The target was the Hemophilus-specific protein from Pasteurellaceae.

Target sequence: MSNYVKTELSEQFRIVAVEFDLEDNRIFELGERINAEYEVAYMNGYNWAAFLRAYLSIYRPSLLELLEEDPEAECYYVTYPLSEKSKEKARELKNIIVYLVENEDEILNFIGEHIDNIEWD

Starting minibinder sequence: SIPPEIHEAGERLLAELADELEGMSQKERYDTLVARLAEEFGADSPEQKALIEKEAAKAALRMRREIGRRRKAAGLNQ

Backbone model:
């Protein structure tokens, strides 16, 4: 069950959000396995944002357009201005996150191949 | 882009007001945060007011996420 990531609409703030819960046990343990291979990758929300920004810039650059990041240590959180296109983008981003979580080797290979291009701040 | 001092104030207010904000609606959280940020930084210009409102919105959303995490950790799946 991929309930660790969801999309959310806020009429009040006119946004569509993607929220990736890093305190889910599966995600926390995944982060620990990534960190075991790459010392710089603590895989808090800031590190997930850095990784996803690099990943999307190569494989889905249109998903970075109008994307605003507001991560926390415990959460990768991003928003688009509310629109029908943004709802589709948010769903696609959620599906990419699910894919990556279920295909851990792709995460590890990407980080290894692009270590110099990921801004781990 | 929100100036660091306004963002840091939003973070400080969430920590200071956590219990009060938890009992509020999202609209009430937003209104409270706007009032507190305006008190601290002033709302003399439309530009300053817009920055305060943007940080208040982001902070209200961060509070909702924090509440959700607390409820999930406590087994309150609602």
């Amino acid at each position: 069950m991929s309930n660790y990531v969801k999309t959310e609409l806020s009429e009040q703030f006119r946004i569509v959000a993607v929220e990736f819960d890093l305190e889910d046990n599966r995600i926390f343990e995944l982060g620990e396995r990534i960190n075991a291979e790459y010392e710089v990758a603590y895989m808090n929300g800031y590190n997930w944002a850095a990784f996803l920004r690099a990943y999307l810039s190569i494989y889905r650059p249109s998903l970075l357009e109008l994307l605003e990041e507001d991560p926390e240590a415990e959460c990768y959180y991003v928003t688009y201005p509310l629109s029908e296109k943004s709802k589709e983008k948010a769903r696609e981003l959620k599906n990419i996150i699910v894919y990556l979580v279920e295909n851990e080797d792709e995460i590890l290979n990407f980080i290894g191949e692009h270590i110099d291009n990921i801004e781990w701040d | 882009s929100i100036p660091p001092e306004i963002h840091e104030a939003g973070e400080r207010l969430l920590a200071e007001l956590a219990d009060e904000l938890e009992g509020m609606s999202q609209k009430e959280r937003y209104d409270t945060l706007v009032a507190r940020l305006a008190e601290e930084f002033g709302a003399d210009s439309p530009e300053q007011k817009a920055l305060i409102e943007k940080e208040a919105a982001k902070a209200a959303l961060r509070m909702r996420r924090e509440i959700g995490r607390r409820r999930k950790a406590a087994g309150l799946n609602q």

Every structure and outcome described here is a computational prediction, and none was measured in an assay.

## Step 1: L61A

The L61A mutant looked like a large setback for predicted binding. In the starting design, which served as the first baseline, L61 on the binder's third helix rested against target F13. With alanine there, the model could not place the binder with confidence. Alanine was probably too short to cover the aromatic ring, which would cost the hydrophobic burial that leucine provided.

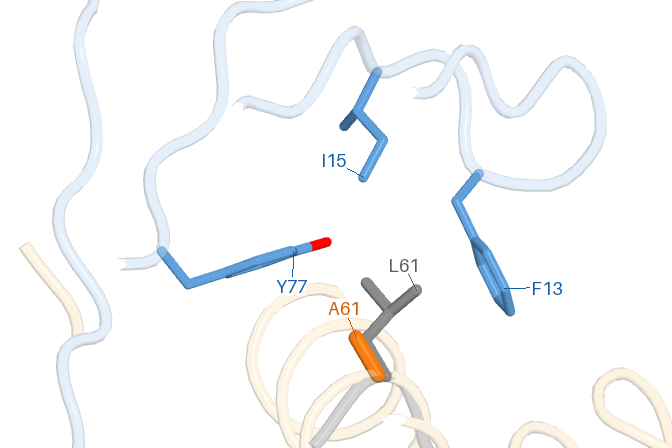
L61A is shown with the old side chain in gray, the new one in orange, and target F13, I15 and Y77 in blue. Only one of the repeated predictions is pictured each time, with dashes for its possible hydrogen bonds; the text goes by what most predictions agree on, which may be fewer bonds.

## Step 2: K58N/K72Q

Per the model, K58N/K72Q probably lowered affinity a great deal. Both lysines sat on helix 3, where K58 formed a salt bridge with target E68 and lay against D70, and K72 paired with target D21. The mutant had no reliable bound structure. Neutral amides can form hydrogen bonds but not salt bridges, a plausible reason for the loss, although the two mutations could not be judged separately.

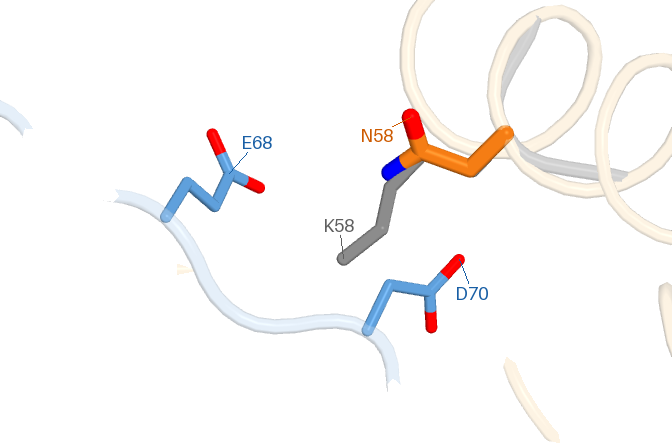
K58N is overlaid on the baseline structure near target E68 and D70.

## Step 3: K54T/K72L

When K54T/K72L went into the binder, predicted affinity fell sharply. In the baseline, these helix 3 lysines formed salt bridges, K54 with target E68 and K72 with target D21. No convincing complex emerged with threonine and leucine. Losing a charge pair at each end of the helix's contact strip may have been too costly, though either loss could have dominated.

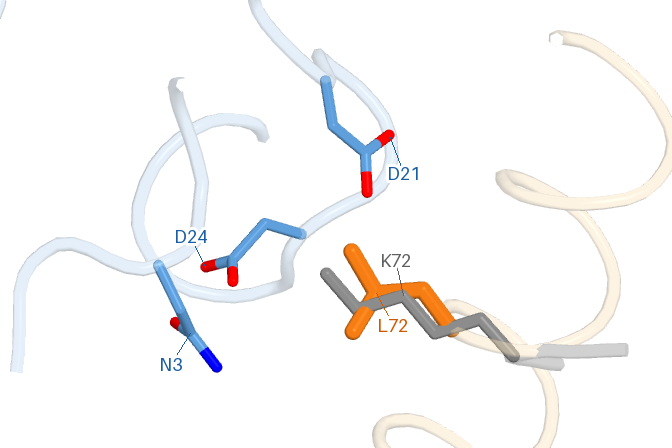
K72L is superimposed on the baseline beside target N3, D21 and D24.

## Step 4: R69D

With R69D in place, the binder was expected to bind far more weakly. R69, on helix 3, had formed a salt bridge with target E72 and leaned on E74. The mutant's placement was uncertain, but aspartate would have put a negative charge beside those two glutamates, presumably turning attraction into repulsion.

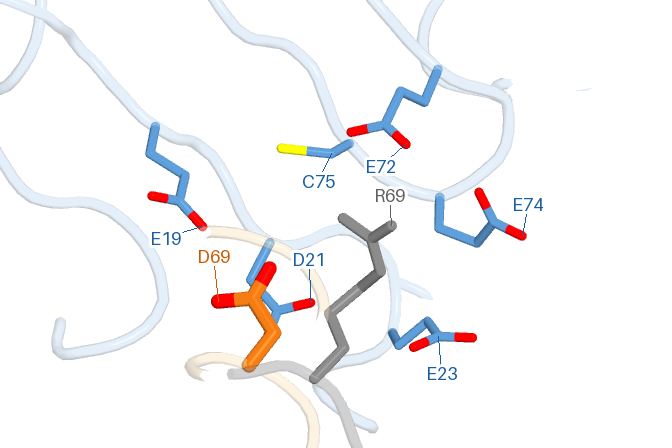
R69D is overlaid on the baseline among target residues including E23, E72 and E74.

## Step 5: K27E

The K27E mutant looked like an improvement in predicted binding. Position 27, on the binder's second helix, only grazed target Q12 as either lysine or glutamate. Elsewhere, binder R62 stopped resting against target E72. These contacts did not explain the gain. K27E was carried forward into the new baseline.

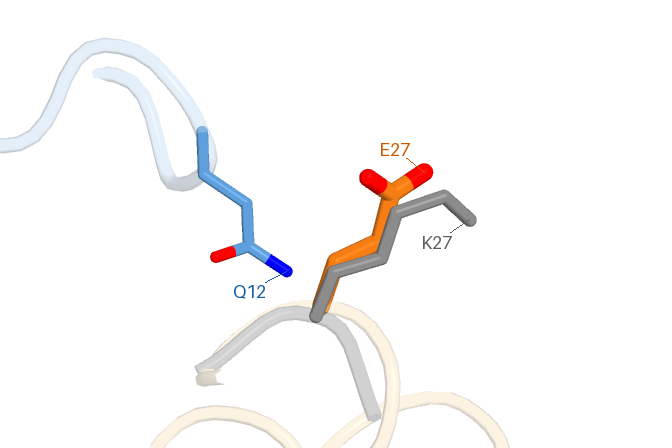
K27E is shown beside target Q12.

## Step 6: R65L/R69N

According to the model, R65L/R69N probably cut affinity far below that of the K27E baseline. Binder R65 had been a hub on helix 3, lying against target E19 and Y77 while forming salt bridges with D70 and E72. One turn along, binder R69 also paired with target E72. The mutant could not be positioned reliably, perhaps because neither leucine nor asparagine could offset this cluster of negative charge.

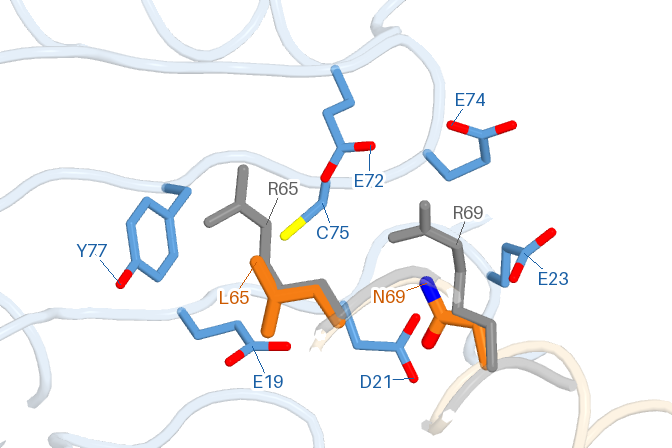
R65L/R69N is superimposed on the baseline near target residues including E19, E72, E74 and Y77.

## Step 7: R64N/K72Y

Once R64N/K72Y was introduced, computed affinity dropped steeply. On helix 3, R64 had paired with target E8 and K72 with target D21, whereas the mutant gave no trustworthy binding arrangement. Asparagine and tyrosine both carry polar groups but no charge, so the missing salt bridges were a likely cause, in unknown proportions.

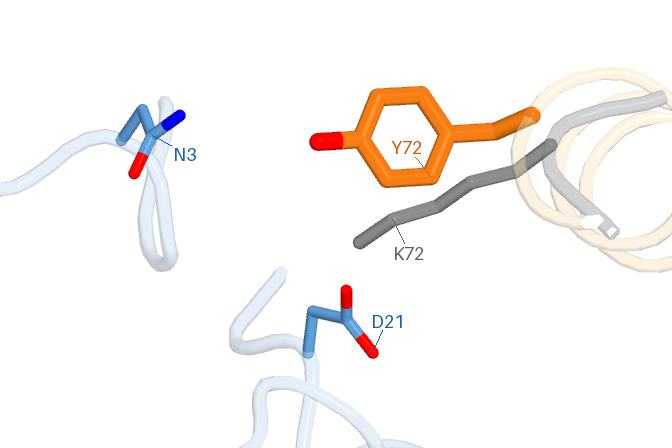
K72Y is overlaid on the baseline next to target N3 and D21.

## Step 8: R69S

Carrying R69S, the binder plausibly bound much less well, going by the prediction. Serine is too short and too neutral to copy the arginine's contacts with target E72 and E74, and the complex became uncertain. Because serine adds no negative charge, this step suggested that repulsion was not the whole story for R69D: simply losing the arginine was costly.

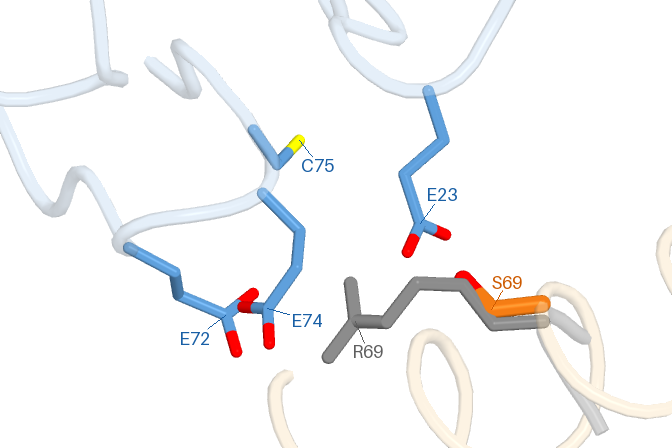
R69S is superimposed on the baseline with target E23, E72, E74 and C75.

## Step 9: Q26R/R64L

The Q26R/R64L mutant looked like a long stride backward in the model. Q26, on helix 2, had only brushed target Q12 and F13, while binder R64 held the salt bridge to target E8. No dependable structure showed what their replacements did. The binder's net charge was unchanged, which hinted that the location of a charge mattered, but neither mutation was tested alone.

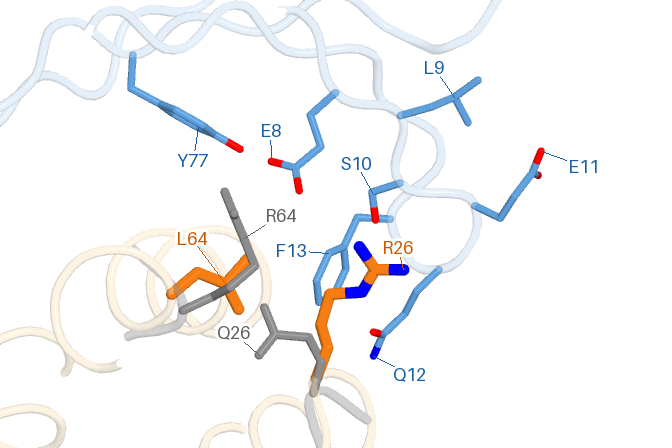
Q26R/R64L is overlaid on the baseline near target residues including E8, Q12 and F13.

## Step 10: E27H/K72L

By the model's estimate, E27H/K72L probably weakened binding severely. Binder E27 had made only glancing contact with target Q12, and binder K72 had paired with target D21. The mutant's position on the target was unresolved. Leucine cannot form that charge pair, but the step also removed the favorable glutamate at 27, so both mutations may have contributed.

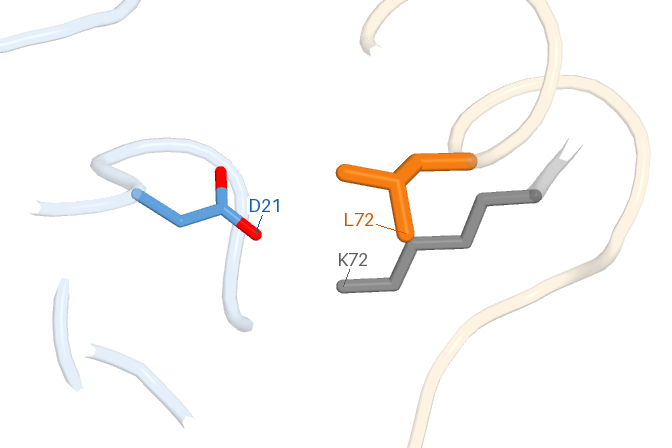
K72L is shown with target D21.

## Step 11: R69E

When R69E was put into the binder, predicted affinity plunged. The arginine had engaged target E72 and E74, and with glutamate the model settled on no clear complex. Although longer than aspartate, glutamate carries the same charge, and it presumably suited this acidic patch just as poorly.

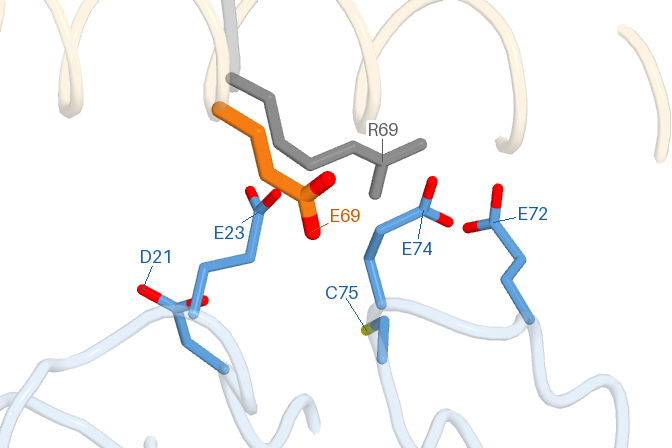
R69E is superimposed on the baseline among target D21, E23, E72, E74 and C75.

## Step 12: E27Q/R69K

With E27Q/R69K in place, modelled binding was far worse. The mutations altered the residue that skimmed target Q12 and the one that bridged to target E72, and the resulting structure was too uncertain to read. Lysine preserved the positive charge at binder position 69, but the simultaneous change at 27 left open whether it could stand in for arginine.

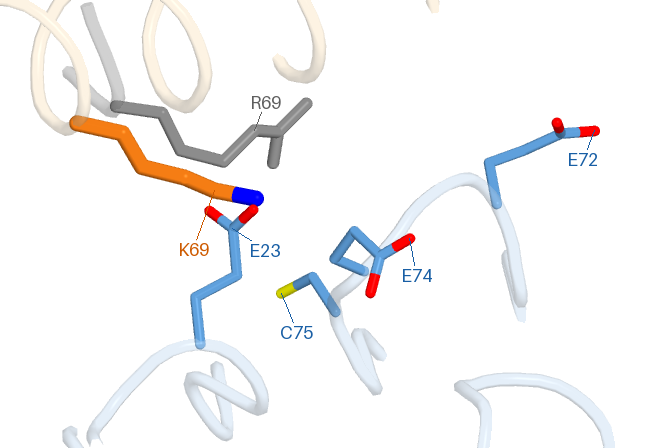
R69K is shown near target E23, E72, E74 and C75.

## Step 13: A57I/K58R

The A57I/K58R mutant looked like a large improvement in predicted affinity. On helix 3, I57 lay against target F13 as alanine had, probably burying more of the ring with its larger side chain. Binder R58 stayed against target D70 and formed its salt bridge there, whereas the lysine had paired with E68.

Nearby binder residues gained contacts too: L61 reached target Y77, and R62 formed a hydrogen bond to the backbone of target P71 and again rested on E72. The helix seemed to sit more snugly, though neither mutation could be credited alone. Both joined K27E in the baseline.

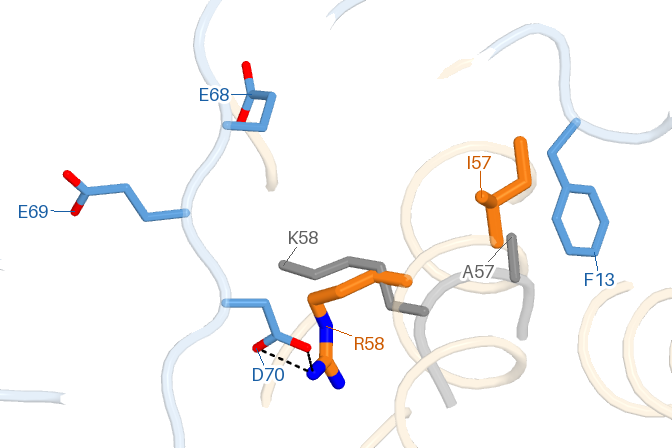
A57I/K58R is shown with target F13, E68, E69 and D70.

## Step 14: M24A/Q26L

Per the model, M24A/Q26L probably lowered affinity relative to the new baseline. Binder position 24, in a loop, had no lasting target contact before or after, and L26 lay against target F13 just as Q26 by then did.

The contact changes came on helix 3. R58 switched its salt bridge from target D70 to E68, A60 lost touch with target F13, and R62 settled against target D70 but gave up its hydrogen bond to the P71 backbone. The pair may have indirectly shifted how the binder sat, and it was not kept.

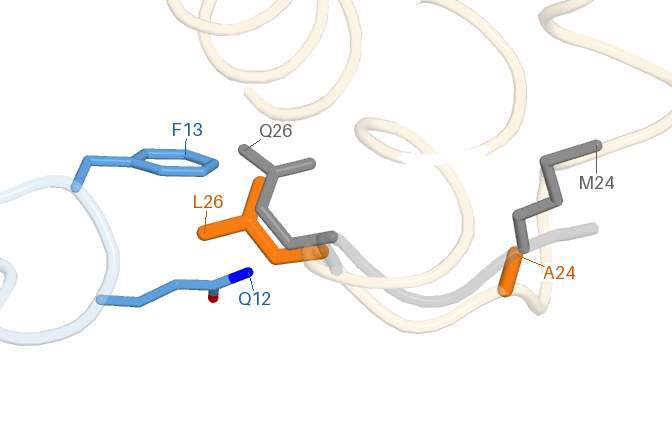
M24A/Q26L is shown alongside target Q12 and F13.

## Step 15: R69K

When R69K went in alone, computed affinity fell a long way. The lysine kept the arginine's contacts with target E72 and E74 and even added a salt bridge to E74. However, binder E66 came close to the like-charged target E74, and binder R65 lost its hydrogen bond to the backbone of target D70. Positive charge was apparently not enough, and arginine's longer reach and broad guanidinium group may have supported the surrounding network.

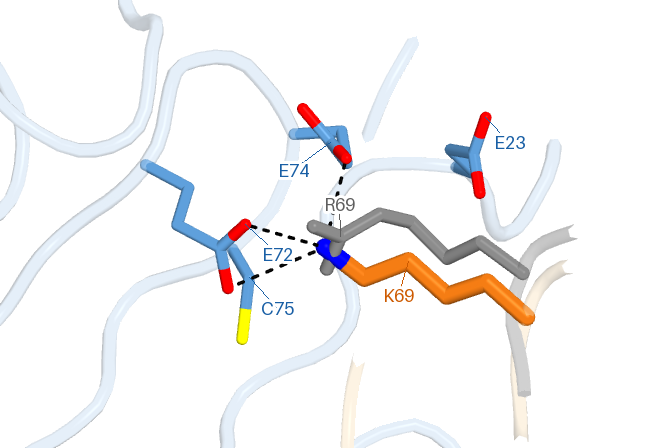
R69K is shown among target E23, E72, E74 and C75.

## Step 16: E66Q/N77P

With E66Q/N77P in place, the binder plausibly bound better in the prediction. E66, on helix 3, had sat close to target E72, placing two negative charges together. Glutamine, similar in size but neutral, made only light contact there. Binder position 77, in a loop, had no persistent target contact as asparagine or proline. Relief of repulsion was the simplest explanation, though a role for the proline could not be excluded. Both mutations entered the baseline.

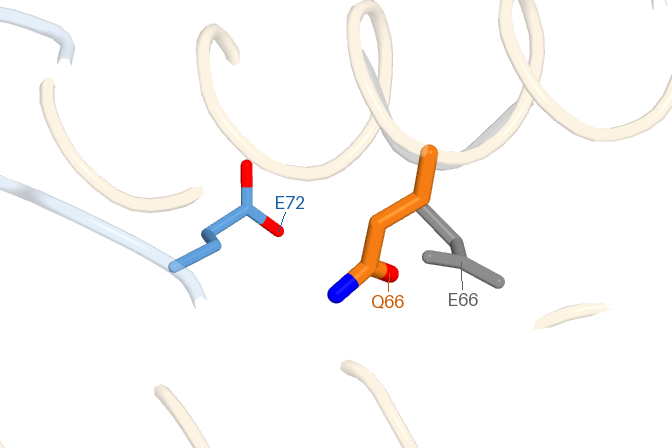
E66Q is shown next to target E72.

## Step 17: L61M/K72Y

The L61M/K72Y mutant looked like a major loss of predicted affinity. Binder M61 kept the leucine's contacts with target F13 and Y77 and also reached I15. Binder Y72, however, found no stable partner to replace the lysine's salt bridge with target D21, and binder R62 lost its hydrogen bond to the target P71 backbone. The missing charge pair was a reasonable suspect, although methionine may also have disturbed the fit. The baseline stayed as it was.

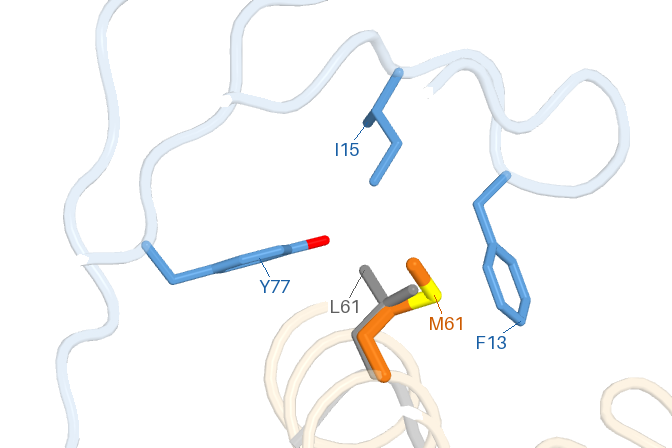
L61M is shown with target F13, I15 and Y77.

## The resulting design

The best design overall was the step 16 baseline, K27E/A57I/K58R/E66Q/N77P. It was predicted to bind far better than the starting design, and its interface was modelled with confidence.

Final sequence: SIPPEIHEAGERLLAELADELEGMSQEERYDTLVARLAEEFGADSPEQKALIEKEAIRAALRMRRQIGRRRKAAGLPQ

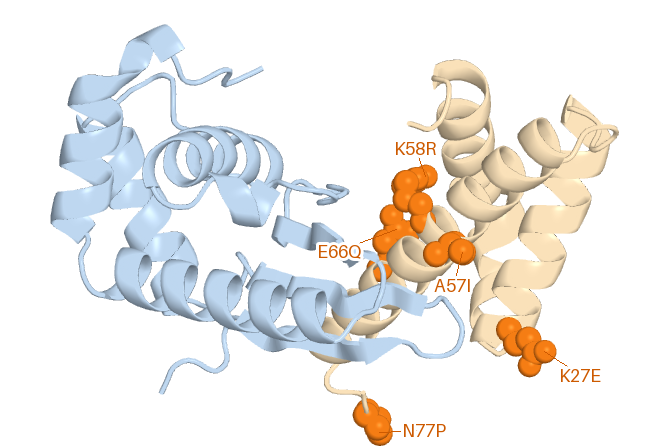
The whole final complex is shown with the target in pale blue, the binder in pale orange, and side chains that differ from the start as orange spheres.

## What the predictions favored

Against this target, the predictions favored a helix presenting long, positively charged side chains to an acidic surface. In the final design, binder K54 paired with target E68, R58 and R62 with target D70, R64 with target E8, R65 with target D70 and E72, R69 with target E72 and E74, and K72 with target D21. The evidence was clearest for arginine at 69, where aspartate, glutamate, serine and even lysine each fared far worse. Every variant that removed the charge at binder position 54, 58, 64, 65 or 72 also fared far worse, though always alongside a second mutation.

The predictions also favored a close-fitting, largely hydrophobic cover for target F13, supplied by binder Q26, Y30, I57, A60 and L61. Leucine was strongly preferred to alanine at 61, and isoleucine at 57 did well together with arginine at 58. At the edges, the model preferred glutamate to lysine at 27, for no evident structural reason, and neutral glutamine at 66 in combination with proline at 77.

The changes to avoid, by these predictions, were shrinking L61, replacing R69, trading the bridging lysines and arginines for neutral residues, and placing acidic side chains beside target E72 and E74.